User: The target is serine/threonine-protein kinase AfsK from Piscirickettsia salmonis.

Target sequence: MPFFPGDSFNAALTKDPDSVDEIILAVALELQRIHQSGVIHGDIRSDNIIIEEKNGIFNAKFIDFGWAYEYPSDDNVIVTKCSYFAPERAKIDLKAHPSQDIYSFGWMLGIAHDLVKEIPEKFYGFLIGANEEDPVLRPELRLLIKANLCPTLGEYYTQLVK

Starting binder: MRESRKLLVEWPFDDRTLVLTFDGFSRDEDGKYTASDIFKEYFDNDGNPVKRPGSGGRPRRVKNPRIRRILLDLLARLLRRLLRR

In silico complex, binder last:
Amino acid sequence: MPFFPGDSFNAALTKDPDSVDEIILAVALELQRIHQSGVIHGDIRSDNIIIEEKNGIFNAKFIDFGWAYEYPSDDNVIVTKCSYFAPERAKIDLKAHPSQDIYSFGWMLGIAHDLVKEIPEKFYGFLIGANEEDPVLRPELRLLIKANLCPTLGEYYTQLVK
Amino acid sequence: MRESRKLLVEWPFDDRTLVLTFDGFSRDEDGKYTASDIFKEYFDNDGNPVKRPGSGGRPRRVKNPRIRRILLDLLARLLRRLLRR
């Protein structure tokens, strides 16, 4: 296994806050690849993500798959209560689903907002949706990736009433 | 009793729209914007509220303090752009 010399997600953002878009995109793309391979990571947080920059290109690698589950699977997720875990993980008979990692990613983005003074507004819809207590309301990573690749996606409309 | 202002902000997702309502917004003594409530609701592509188990159909409050602060900073920026133009 190659050693990944790089920074945690939070450290990378603190070191280079002007690259927040690229770092978020790199993490989203790598998590999408993991989900497409049939794996739910189960412990998305800054310390479990290594960010590396080479020639202006950011790459992300997830580590510590100790909470990971196959998806789809009939196996029950271990019952756990943790602030950045999807709240349904505190319930019995839960099956692993990508929406659980989406919740933790949204939690991590909320922390990132504080670290870089402000994440781009185009991510706010994903941030709000990812932390929905009801997993069926949570967006897919496609929404976040589209916003970063096409800045007009993720736009919002305003209406002043009264 | 004064009428309160509302500001609606929408984010289109692929299969639904997230709608935020800033209700009762004003400036406090320190010049910071605040709102009495921030509500969230999802509407499908036909404009109907997305059904949620046990919700009773009412919009939900945004309770998370970090998210509320992020949204109040957004409100301040939006108001400066909309009212100063």

Advisor: All structures and outcomes here are computed predictions, untested by experiment.

User: I'm thinking about W11->N for the binder. Worth it?

Advisor: Probably not; binding is predicted to fall sharply. On the binder's first strand, W11 rests against target Y124, G125, I128 and Y156. Asparagine reaches only Y156, with a hydrogen bond. The binder shifts, and its F13 loses target G125, P139 and L143. A small polar group seems a poor fit for this hydrophobic patch, so the starting design remains the running best.

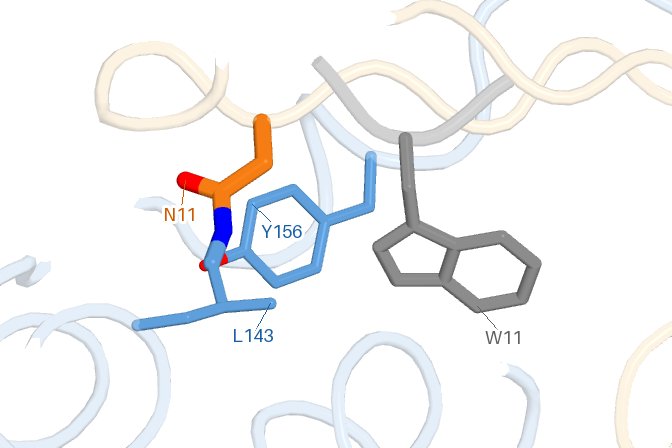
W11->N near target L143 and Y156, with the old binder laid onto the new pose, the old side chain gray, the new one orange and target residues blue. Dashes in these pictures mark polar contacts in a single prediction; only those that persist from model to model count as bonds in the text.

User: What is the expected affinity change for P12->Y?

Advisor: None to speak of. The binder's P12, on the same strand, only grazes target L143 and E155. Tyrosine settles against target Y157, but binder R16 loses its packing on target L137. Proline stays.

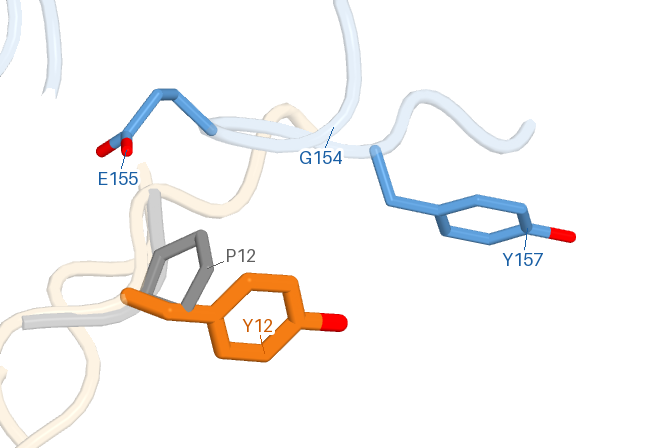
P12->Y with target G154, E155 and Y157.

User: In the model, does D14->E tighten or loosen the complex?

Advisor: Neither; predicted binding is about the same. From a binder loop, D14 forms salt bridges with target R142 and K146. The longer glutamate keeps only the R142 bridge and packs against that arginine, which apparently serves as well. The change is not kept.

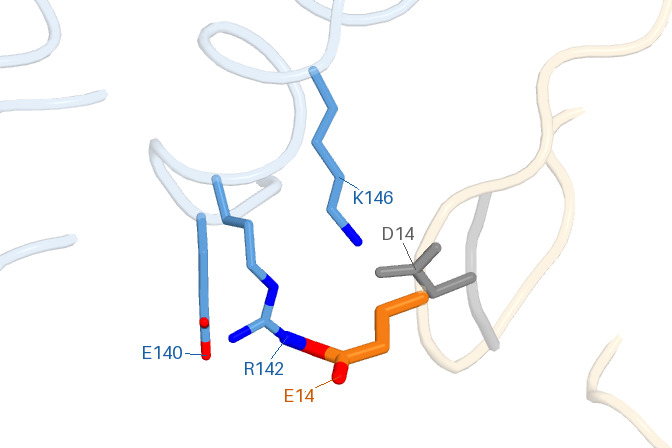
D14->E with target E140, R142 and K146.

User: Would you classify F13->Y with Y42->D as affinity-enhancing, affinity-reducing or neutral?

Advisor: Affinity-reducing, by prediction, so both are dropped. The binder's loop residue F13 lies on target G125, G129, P139 and L143; tyrosine hydrogen-bonds to the G125 backbone but loses G129 and P139. On the binder's fourth strand, Y42 hydrogen-bonds to target E132 and covers it and L137, whereas aspartate puts a negative charge beside E132. Repulsion is plausible, though either change could be responsible.

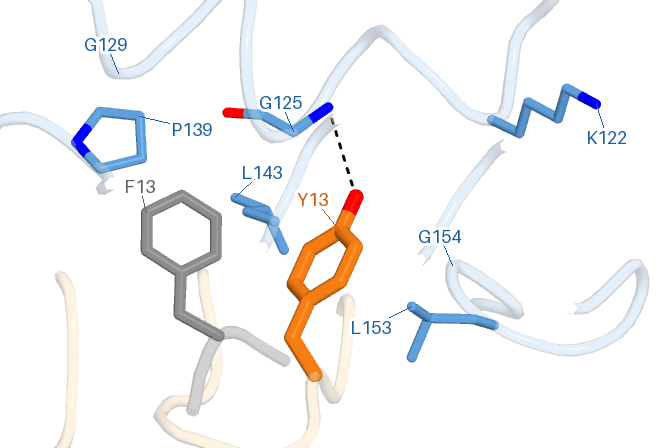
F13->Y with target G125, G129, P139 and L143 among the nearby residues.

User: If the running best acquires W11->L and R16->K, which way would binding move?

Advisor: Probably nowhere; the prediction stays flat, and neither is adopted. Leucine keeps target Y124 and Y156 while giving up G125 and I128. In the binder's loop, lysine still touches target L137 but lacks arginine's hydrogen bonds to the L137 and R138 backbone. Binder D14 also loses both salt bridges. Compared with asparagine, this suggests that hydrophobic character matters more at position 11 than the ring itself.

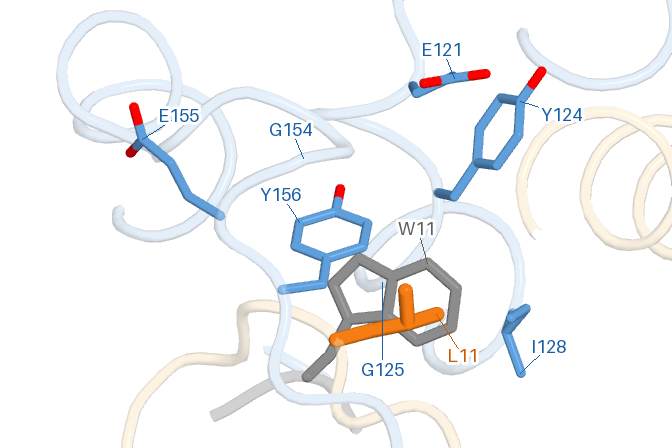
W11->L with target residues including Y124, G125, I128 and Y156.

User: Is R60->A worth making?

Advisor: Not for binding; no change is expected. Alanine removes the salt bridge between this binder loop and target E132. Binder K40 and Y42 also engage E132, which may make a further partner dispensable. The running best keeps R60.

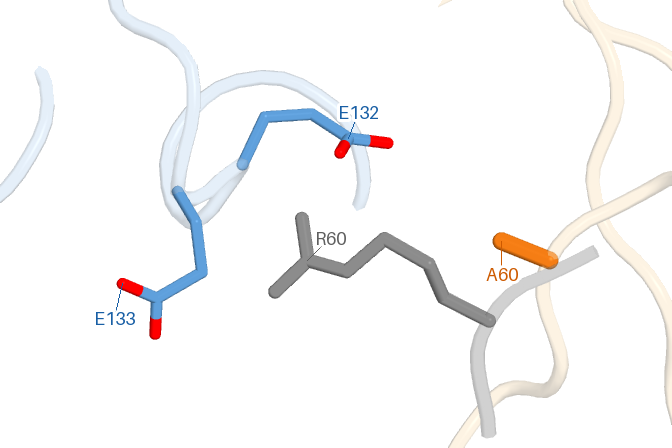
R60->A with target E132 and E133.

User: What should F13->I do to affinity?

Advisor: Very little, according to the prediction. Isoleucine holds target G125 and L143 but not G129 or P139, while binder F25 picks up target L160. A smaller hydrophobic side chain appears adequate here, though phenylalanine stays.

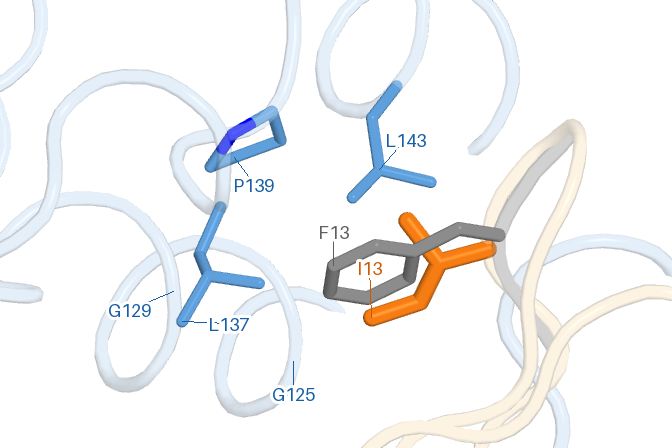
F13->I with target G125, G129, P139 and L143.

User: Does L18->Y tighten or loosen the modelled complex?

Advisor: It loosens it greatly and is discarded. On the binder's second strand, L18 sits against target I128. Tyrosine does too, but binder F13 loses target P139 and L143, and binder D14 loses its bridge to target K146. The bulkier ring may disturb how the neighbouring loop sits.

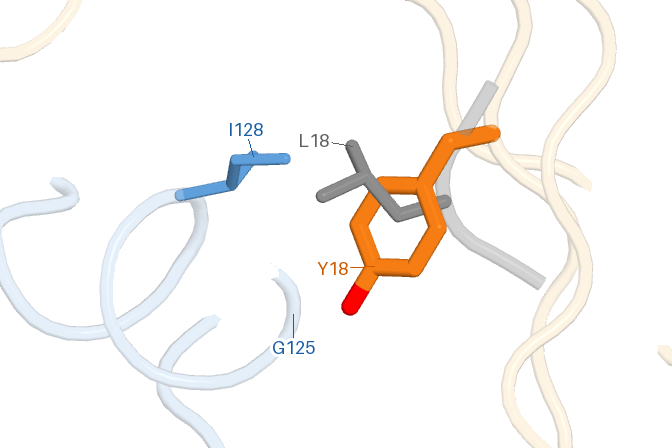
L18->Y with target G125 and I128.

User: And is L18->R enhancing, reducing or neutral?

Advisor: Strongly affinity-reducing in the model, so leucine stays. Arginine keeps target I128 and adds packing and a backbone hydrogen bond at G125. Again the binder's loop suffers: F13 loses target G125, D14 loses K146, and R16 loses its hydrogen bond to L137. The spot seems ill suited to a long, charged side chain.

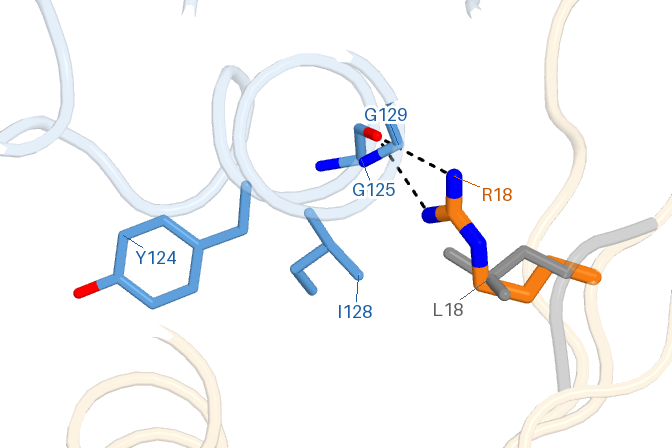
L18->R with target Y124, G125, I128 and G129.

User: Suppose the running best takes on G54->L. Where does binding go?

Advisor: Upward, the prediction says, and this becomes the running best. Neither glycine nor leucine at this binder loop position makes lasting contact with the target, but nearby binder R52 gains packing on target V136. Replacing a flexible glycine might steady the loop, though the contacts do not establish why it helps.

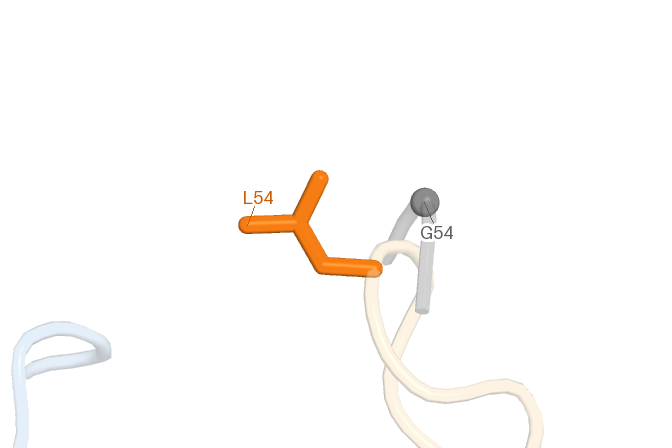
G54->L, with no target residue close enough to be drawn.

User: I'm considering L18->I with L82->F. Worth it?

Advisor: Probably not; a large drop in binding is predicted. Isoleucine touches target G125 as well as I128. On the binder's helix, L82 packs against target L153 and L160, whereas phenylalanine merely brushes T158. The binder shifts, its W11 losing target I128 and its F13 losing G129 and P139. The two effects cannot be separated, and both leucines stay.

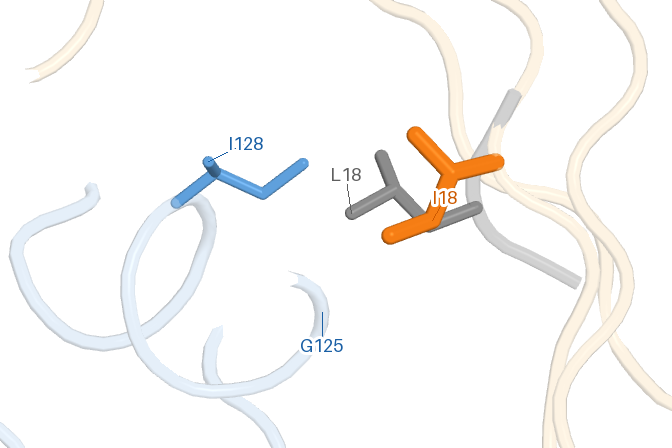
L18->I with target G125 and I128.

User: What affinity change is expected from Y42->R with I70->Q?

Advisor: A large decrease, so neither is kept. The changes replace Y42, which covers target E132 and L137, and the binder helix's I70, which rests on target H113, Y124 and L127. No reliable bound arrangement emerges, so the new contacts are unknown. Losing nonpolar surface at either site could be the cause.

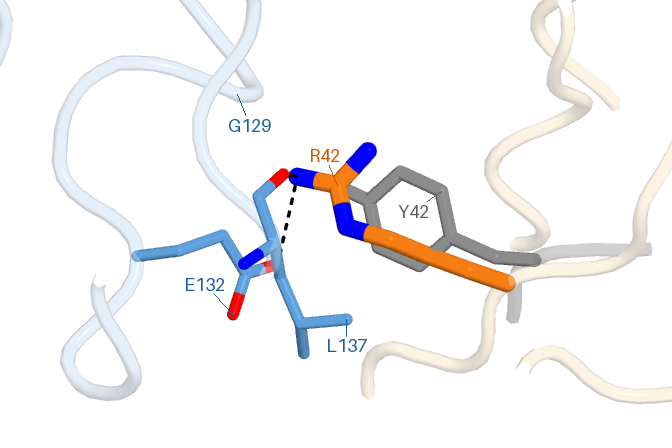
Y42->R with target G129, E132 and L137.

User: Does Y42->F make the computed complex tighter or looser?

Advisor: Neither; it binds about as well in the model. Phenylalanine still lies against target E132 and L137, losing only the hydrogen bond to E132. That suggests the ring matters more than the hydroxyl. The running best retains tyrosine.

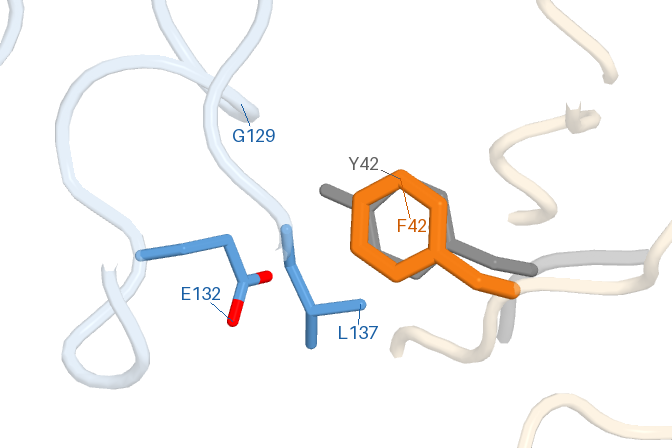
Y42->F with target G129, E132 and L137.

User: How would you classify L8->T together with L74->Y?

Advisor: As affinity-enhancing in the prediction, and both enter the running best. On the binder's first strand, L8 pairs backbone to backbone with target G154 and packs on Y156. Threonine gives up that packing, keeps G154 and adds hydrogen bonds to the E155 backbone. Binder R2, S4 and K6 gain backbone pairing with target V161, Q159 and Y157, respectively. On the binder's helix, tyrosine touches target E121 and Y124, as leucine does. Threonine's liking for strands may encourage the longer pairing, but neither change can be credited alone.

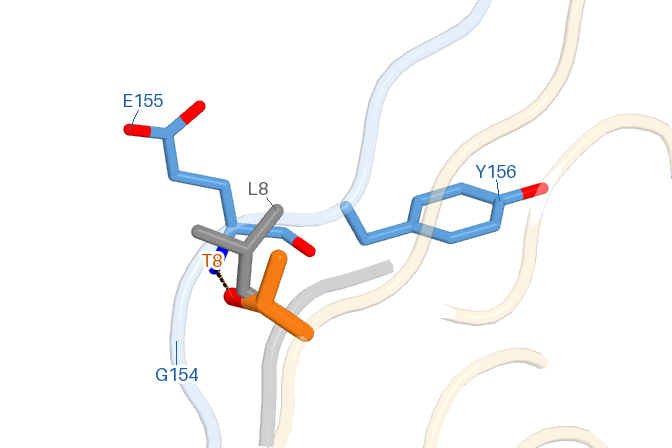
L8->T with target G154, E155 and Y156.

User: If the running best now acquires Y74->N, which way does binding move?

Advisor: Downward, most likely, in the model. Asparagine touches and hydrogen-bonds to target Y124 but loses E121, and binder R2 and S4 lose their pairing with the target strand. A larger, more hydrophobic side chain seems to suit this position, so Y74 stays.

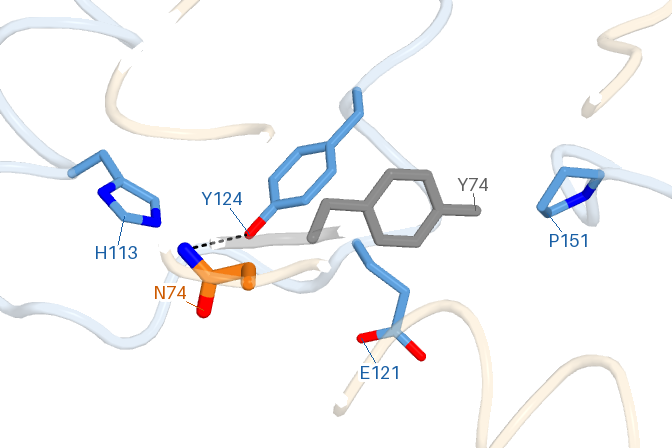
Y74->N with target H113, E121, Y124 and P151.

User: Would V9->I be worthwhile?

Advisor: Not for binding; no real change is expected. Valine on the binder's first strand touches target P151, and isoleucine also reaches L153. Binder L78 loses L153, however, so the extra packing may be just an exchange. Valine is retained.

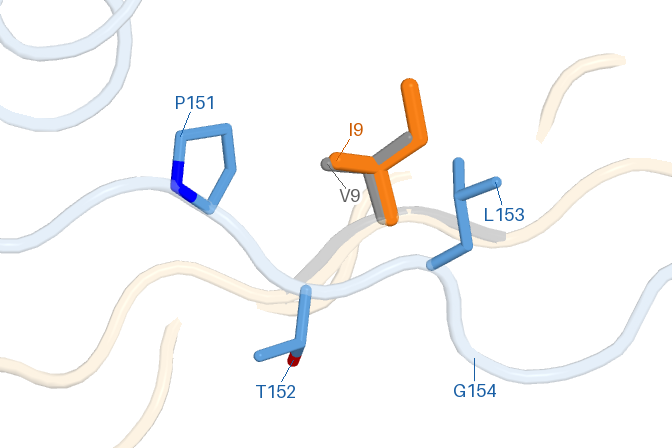
V9->I with target P151, T152, L153 and G154.

User: What is the expected effect on affinity of R66->E with L71->E?

Advisor: A steep decrease, and both are left out. On the binder's helix, R66 touches target G110 and forms a salt bridge with D114; glutamate loses both and touches W107 instead. At binder position 71, glutamate keeps leucine's contact with target I128, placing a charge against a hydrophobic residue. Some strand pairing also disappears. Either the lost bridge or the misplaced charge could contribute.

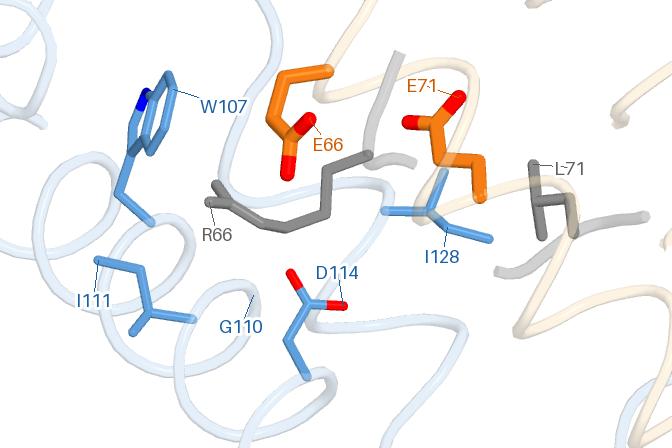
R66->E and L71->E with target W107, G110, I111, D114 and I128.

User: In the model, does Y42->E tighten or loosen the complex?

Advisor: It loosens it greatly, so Y42 stays. Glutamate makes no lasting target contact, abandoning E132 and L137, and binder F13 and R16 lose contacts with target P139 and L137. Since phenylalanine is tolerated, the likely causes are the missing ring and a like charge near target E132.

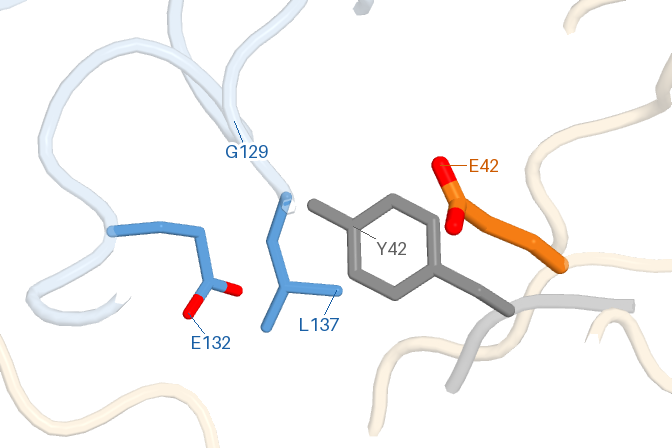
Y42->E with target G129, E132 and L137.

User: Which design is best overall, and what does this target want from a binder?

Advisor: The best design carries G54->L, L8->T and L74->Y. It is predicted to bind far better than the start, with a confidently modelled interface.

Final sequence: MRESRKLTVEWPFDDRTLVLTFDGFSRDEDGKYTASDIFKEYFDNDGNPVKRPLSGGRPRRVKNPRIRRILLDYLARLLRRLLRR

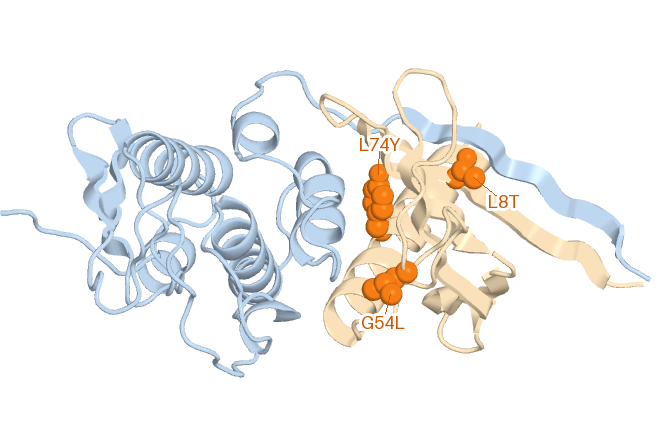
The whole final complex, with the target pale blue, the binder pale orange and side chains that differ from the start as orange spheres.

The predictions favor a first binder strand that pairs at length with the target's backbone between T152 and V161, as seen with T8 and Y74 together. They also favor hydrophobic cover over target Y124, G125, L127 and I128, supplied by binder W11, F13, L18, L20, I70, L71 and Y74. Positions 11 and 13 appear to accept smaller hydrophobic side chains, while leucine fares best at 18. Position 42 prefers an aromatic ring against target E132 and L137, and leucine beats glycine at 54 without touching the target.

Around this core, binder D14 meets target R142 and K146, R66 and R69 meet D114, and R77 and R81 meet E121. Not every salt bridge seems needed, since binder R60 can go without predicted cost.

The predictions disfavor asparagine at binder positions 11 and 74, tyrosine or arginine at 18, and glutamate at 42. The paired changes suggest caution with other charges at 42, polar residues at 70 and 71, charge reversal at 66, and L18->I with L82->F.